Nanobody design against a Mucilaginibacter response regulator receiver domain-containing protein

Target sequence (possibly one domain of the protein): MNLFIIDDDPFQHFIMEKMLTPHLTNPVDQVTHSDNADEILKFIEVNRSNADRLPDIIFLDLNMPIMNGWDFLERYKRIQQKITKLIPIYIISSSIDSRDISRLKKYTSVKDYVLKPVTRPALEKIFDTGAANAIQADLNDQ

Starting nanobody, numbered sequentially like the target: QVQLVESGGGLVQVGGSLRLSCVVSGSIDNFITMGWYRQAPGKRREMVADIFSSGRISYAGSVKGRFTISRDNAKKTSYLQMNNVKPEDTGVYYCRLQKEDDYWGQGTQVTVSS

Predicted starting complex, target first:
Amino acid sequence: MNLFIIDDDPFQHFIMEKMLTPHLTNPVDQVTHSDNADEILKFIEVNRSNADRLPDIIFLDLNMPIMNGWDFLERYKRIQQKITKLIPIYIISSSIDSRDISRLKKYTSVKDYVLKPVTRPALEKIFDTGAANAIQADLNDQ
Amino acid sequence: QVQLVESGGGLVQVGGSLRLSCVVSGSIDNFITMGWYRQAPGKRREMVADIFSSGRISYAGSVKGRFTISRDNAKKTSYLQMNNVKPEDTGVYYCRLQKEDDYWGQGTQVTVSS
């Protein structure tokens, strides 16, 4: 399983590394850490036809300087139909209000949100849900 | 025209070290990643390490803690320091530069002997 973690907080990356130990039920083969949402979008777009390079899950912080998580979601929405792989996005935030939740529902790639600090049970639930929800993306080939 | 040339491959004993180098001729402007991939006989080419233009790094889980990628933009060079090598590290190592298109080196053989 290949994970992308997009967050400007180095402590969040450290916490995620500690939680991604072999104690999880689903093995993690690769983790890409970034604090640069634009760079990740460019990477996804140029690799849109190469499923082995694309993540299986994106963890996205909403509050980042320069290009925040909302900007990421808007640009991702414009390219997601061209991507050969369904990539669930999980929002990770220190706080999220009802307006944020309503806004997130407009993005079909967003599966859920998780409050910081991220816990091991929360990650295990996400990985079990992802494994159980194998998506038939070939039904929507465009 | 962009060309990539790997060097530093060869025979290394288990637990030993090698340093691979990849020199880019041509422009690296607007590159997305520089990286190293490897291919064992009869297997698919797999990612070993990527370094983004920002300096962010991603490693394959099988090499994390043993291998280190770095780059020198002035020399247009990517390095892969391979430490504590294992028999499963044997293969042809390719460097990659990704911009709009992919550019690949011709590969350098690494053989880990017991």

Every structure and every effect on binding described here comes from computation, not experiment.

The first candidate carries F52->L in the binder's CDR2, where the phenylalanine rests against target T32, E39 and F43. Scoring this replacement suggests poorer binding than the starting sequence. The candidate cannot be placed reliably on the target, so its contacts are unknown. Leucine may be too small to cover the same surface as the ring.

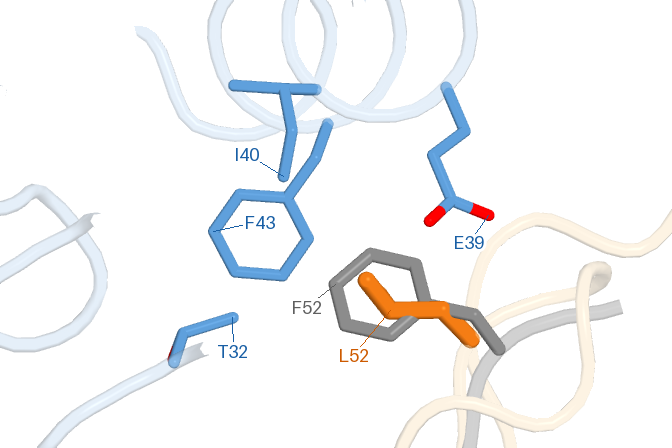
F52->L beside target T32, E39, I40 and F43, with the old side chain gray, the new one orange and target residues blue. Each close-up shows one of several predicted models, with close polar atoms joined by dashes; the discussion ignores those that don't recur across predictions.

The next candidate combines T33->V in CDR1 with Y59->W in CDR2. Binder T33 lies against target F43, while Y59 only grazes target Q30 and V31. Were the binder to take on both, the expected result would be a loss of binding. No dependable binding mode emerges, and neither replacement can be blamed alone.

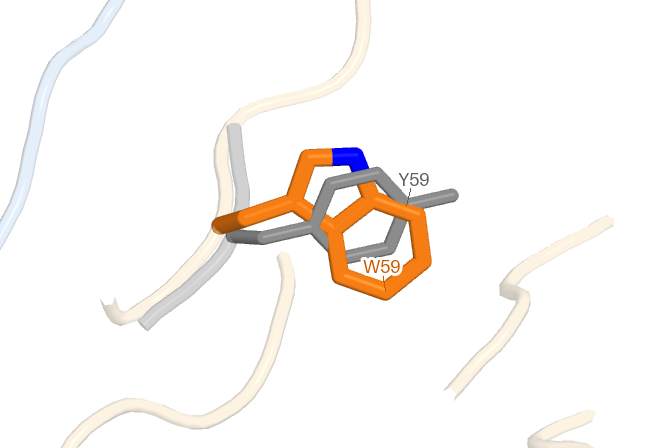
Y59->W, with no target residue close enough to be drawn.

S54->K replaces a CDR2 serine that hydrogen-bonds to target E39. With it, the binder is predicted to grip the target worse. Lysine looks like a natural partner for glutamate, but the placement of this candidate is too uncertain to show whether the two pair.

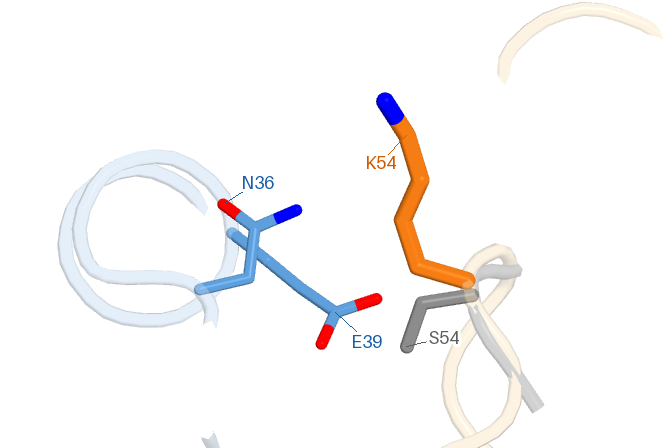
S54->K beside target N36 and E39.

S54->Y puts an aromatic ring in place of the same serine and its bond to target E39. The predicted outcome is a loss of affinity. Again there is no trustworthy arrangement to inspect. A long or bulky side chain may be hard to accommodate here in the starting loop.

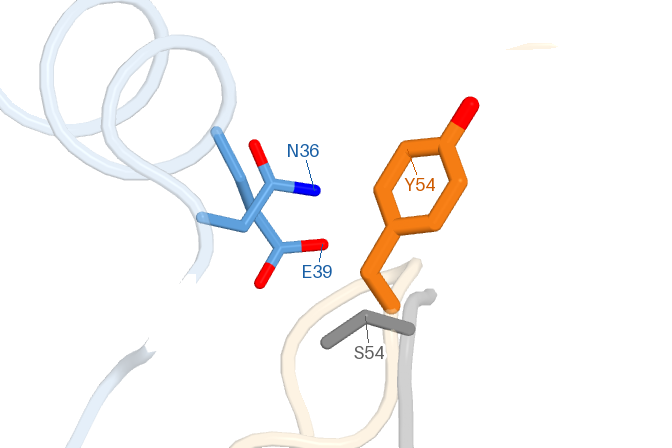
S54->Y, laid onto the earlier design's pose, beside target N36 and E39.

R56->S removes a CDR2 arginine that lies against target H33 and S34 and forms a salt bridge with target D35. The model flags this candidate as probably far tighter than the parent sequence. The salt bridge is gone, and the serine hydrogen-bonds to the backbone of target H33. A short side chain plausibly lets CDR2 settle against the target's strand, which may be worth more than an exposed charge pair. R56->S becomes part of the parent sequence.

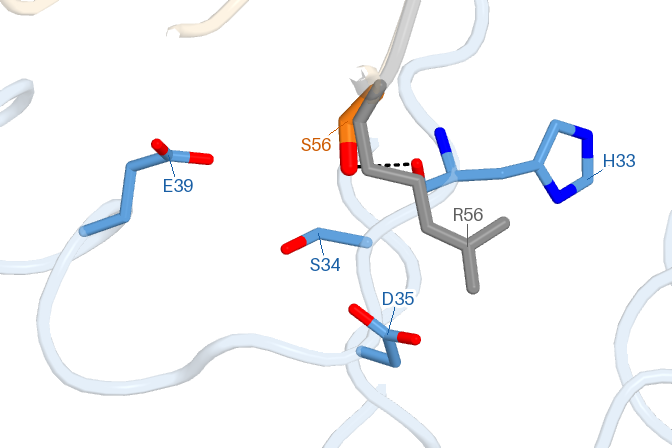
R56->S beside target H33, S34, D35 and E39.

F52->L is now tried in this new parent, where the ring touches target I40 as well as T32, E39 and F43. Scoring suggests poorer binding. Leucine keeps target E39 and F43 but loses T32 and I40, and new hydrogen bonds from binder S56 to target S34 and E39 do not make up the difference. The ring seems to be needed to span the target's strand and helix.

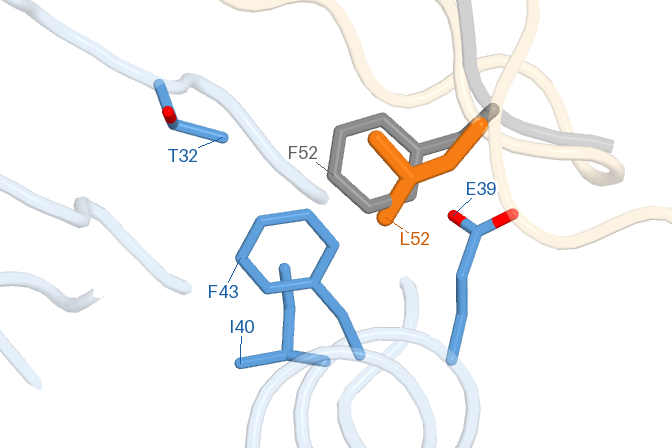
F52->L beside target T32, E39, I40 and F43.

F52->Y adds a hydroxyl to the ring that contacts those four target residues. Were the binder to adopt it, the predicted result would be a loss of binding. Tyrosine keeps all the same neighbors, and binder S56 gains a hydrogen bond to target S34, so the contacts do not explain the drop. One possibility is that the hydroxyl is costly to bury in a largely nonpolar site.

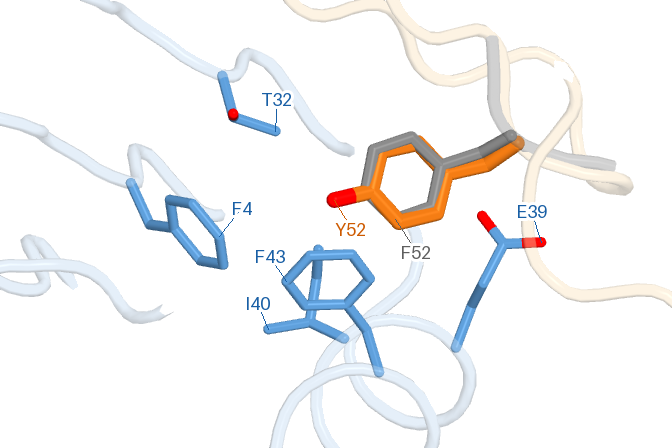
F52->Y beside target F4, T32, E39, I40 and F43.

The next candidate pairs F52->H with S54->G. Binder F52 sits on target T32, E39, I40 and F43, and S54 bonds to target E39 through both its backbone and its side chain. With these replacements, the binder is expected to grip the target far worse. It has no well-defined placement. A smaller, more polar ring and a loop that loses a hydroxyl and gains flexibility could each contribute.

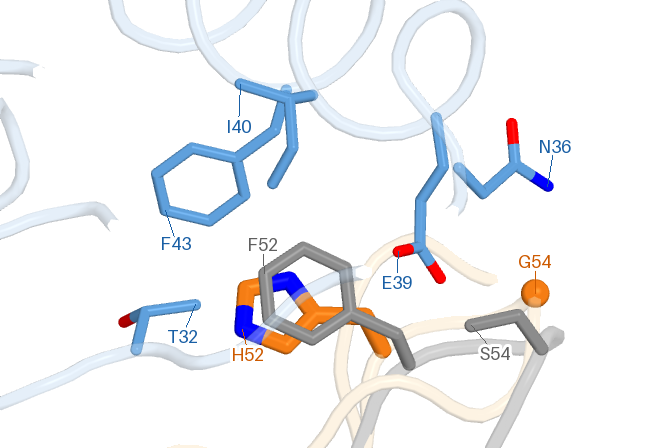
F52->H and S54->G beside target T32, N36, E39, I40 and F43.

I32->V shortens a CDR1 side chain that leans on target K42, F43 and V46, along one face of a helix. The predicted outcome is a large loss of affinity. Valine holds no lasting contact with the target. Binder T33 also leaves target F43, and binder D50 loses its salt bridge with target R53. CDR2 gains contacts (binder S54 with target N36, S56 with target S34 and I57 with target H33), but these do not compensate. Isoleucine's extra carbon probably supplies the reach that keeps CDR1 seated on the helix.

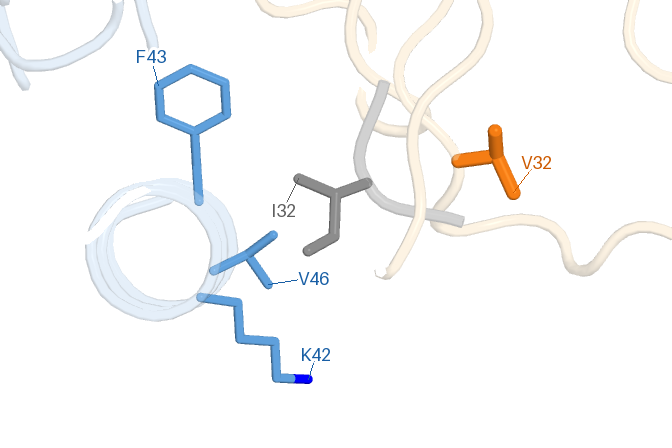
I32->V beside target K42, F43 and V46.

R96->Y changes a CDR3 arginine that presses against target R53, putting two positive charges together. This candidate is flagged as probably indistinguishable from the parent sequence in binding. Tyrosine stays against target R53 and hydrogen-bonds to it, while binder S58 gains a bond to the backbone of target V31. The tidier contacts bring no clear benefit, perhaps because nearby acidic residues already offset the repulsion. The parent keeps R96.

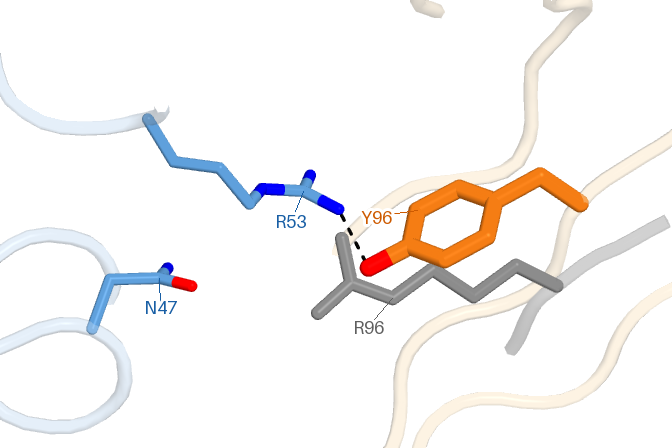
R96->Y beside target N47 and R53.

Y59->M replaces a CDR2 tyrosine that only brushes target D29 and Q30. Scoring it suggests better binding to the target. The backbone of M59 hydrogen-bonds to that of target V31, the backbone of binder I57 does the same with target H33, and binder S56 bonds to target S34. The slimmer, more flexible side chain likely lets CDR2 pair with the target's strand, as neighboring strands do in a sheet. Y59->M is carried forward.

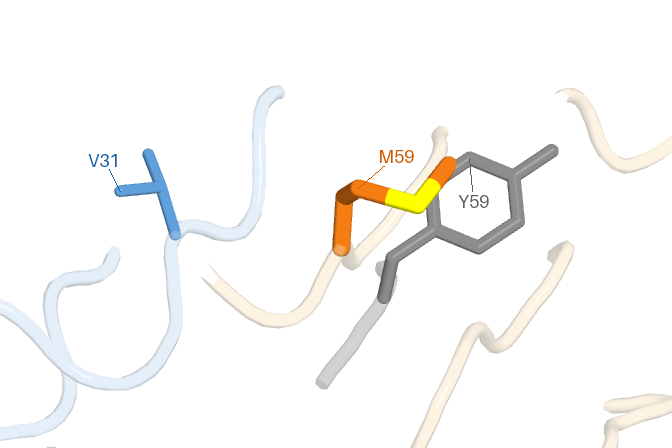
Y59->M beside target V31.

F52->K and S53->N come together in the next candidate. Binder F52 covers target T32, E39, I40 and F43, and the backbone of binder S53 hydrogen-bonds to target E39. Were the binder to take on this pair, the modelled result would be a large loss of binding. No reliable complex is obtained. Putting a charge where the ring sat is a plausible cause, although the effect of S53->N cannot be separated from it.

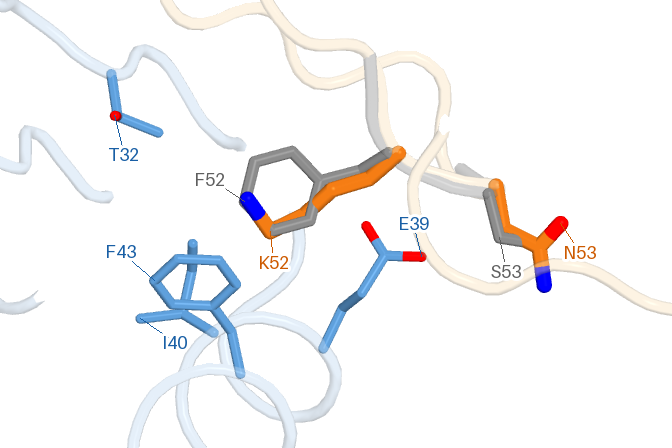
F52->K and S53->N, laid onto the earlier design's pose, beside target T32, E39, I40 and F43.

The next candidate combines S54->K with I57->L. Binder S54 now touches target N36 and bonds to target E39 through backbone and side chain, while I57 pairs its backbone with target H33. With both replacements, the binder is predicted to grip the target better. K54 lies against target N36 and E39 and keeps the backbone bond, though no salt bridge appears, and L57 preserves the pairing with target H33. Binder S56 gains backbone and side-chain bonds to target E39. In exchange, binder S53 loses its bond to target E39, S58 loses its bond to target Q30, and R96 no longer presses on target R53.

Neither replacement can take the credit alone. S54->K by itself was unfavorable in the starting sequence, so its effect probably depends on its surroundings, which now include S56, L57 and M59. Both replacements join the parent sequence.

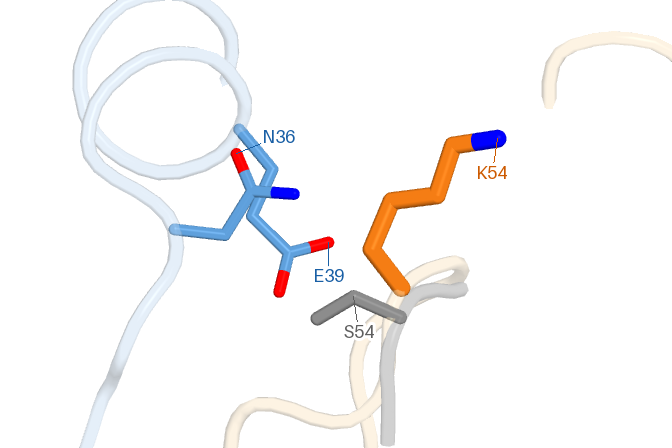
S54->K beside target N36 and E39.

S58->W replaces a small CDR2 residue that sits against target T32 and hydrogen-bonds to it. The predicted outcome is a large loss of affinity. The model finds no convincing position for this binder. Serine lies in the middle of the paired stretch, where tryptophan would remove the hydroxyl and probably push the two backbones apart.

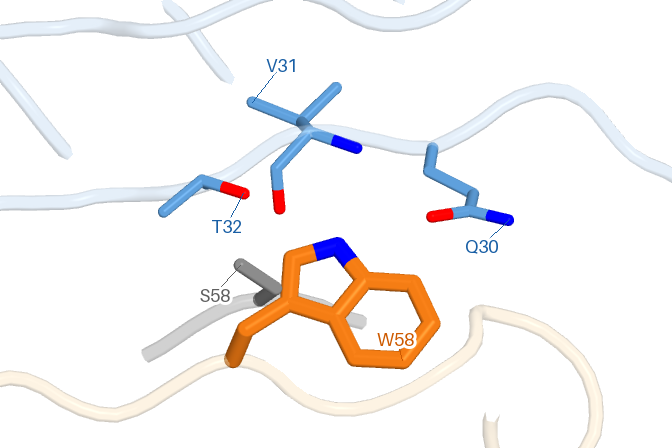
S58->W beside target Q30, V31 and T32.

F52->R puts a long, charged side chain in place of the ring that contacts target T32, E39, I40 and F43. The candidate is flagged as probably far looser than the parent sequence. Like leucine, arginine keeps target E39 and F43 but loses T32 and I40. It forms no salt bridge with target E39, and the bonds that binder S53 gains to that glutamate do not offset the change. The site appears to prefer a flat, nonpolar ring despite the nearby acid.

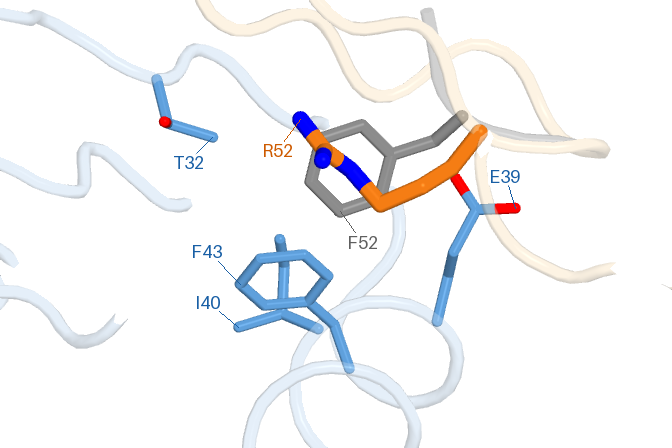
F52->R beside target T32, E39, I40 and F43.

The best design overall carries S54->K, R56->S, I57->L and Y59->M, all in CDR2. Its interface is modelled with confidence, and it is predicted to bind far better than the starting nanobody.

Final sequence: QVQLVESGGGLVQVGGSLRLSCVVSGSIDNFITMGWYRQAPGKRREMVADIFSKGSLSMAGSVKGRFTISRDNAKKTSYLQMNNVKPEDTGVYYCRLQKEDDYWGQGTQVTVSS

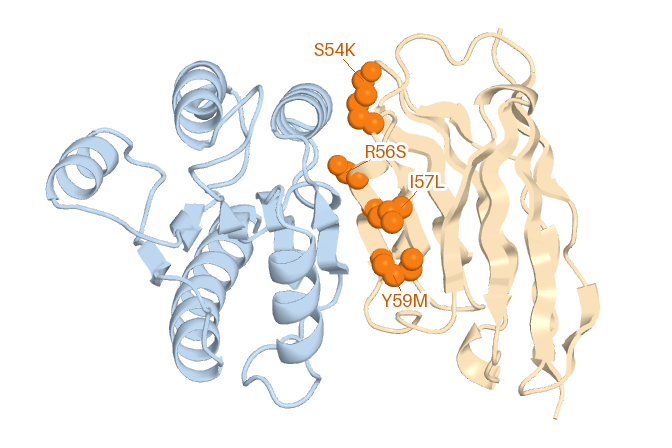
The whole final complex, with the target pale blue, the binder pale orange and side chains that differ from the start as orange spheres.

The predictions favor a binder that holds the target's helix with nonpolar side chains and the adjacent strand through backbone pairing. On the helix, target F43 and V46 call for the reach of isoleucine at binder position 32, supported by T33. Position 52 favors phenylalanine, which spans target T32, E39, I40 and F43.

Along the strand, the backbones of binder L57, M59 and G61 pair with target H33, V31 and D29. The favored side chains leave room for this, with small, hydrogen-bonding serines at 56 and 58 and a flexible methionine at 59. Target E39 is met by hydrogen bonds from binder S56 and the backbone of K54, a lysine supported only in combination with the other CDR2 replacements. Binder K64 and D102 form salt bridges with target E17 and R53, and Q98 bonds to target N47, though none of these binder positions was varied.

The predictions argue against shortening binder I32, placing a smaller, polar or charged residue at 52, or putting bulk at 56 or 58. Charge matching alone is a poor guide to predicted affinity here: giving up the salt bridge to target D35 accompanies a large gain, while removing the like charge beside target R53 makes no clear difference.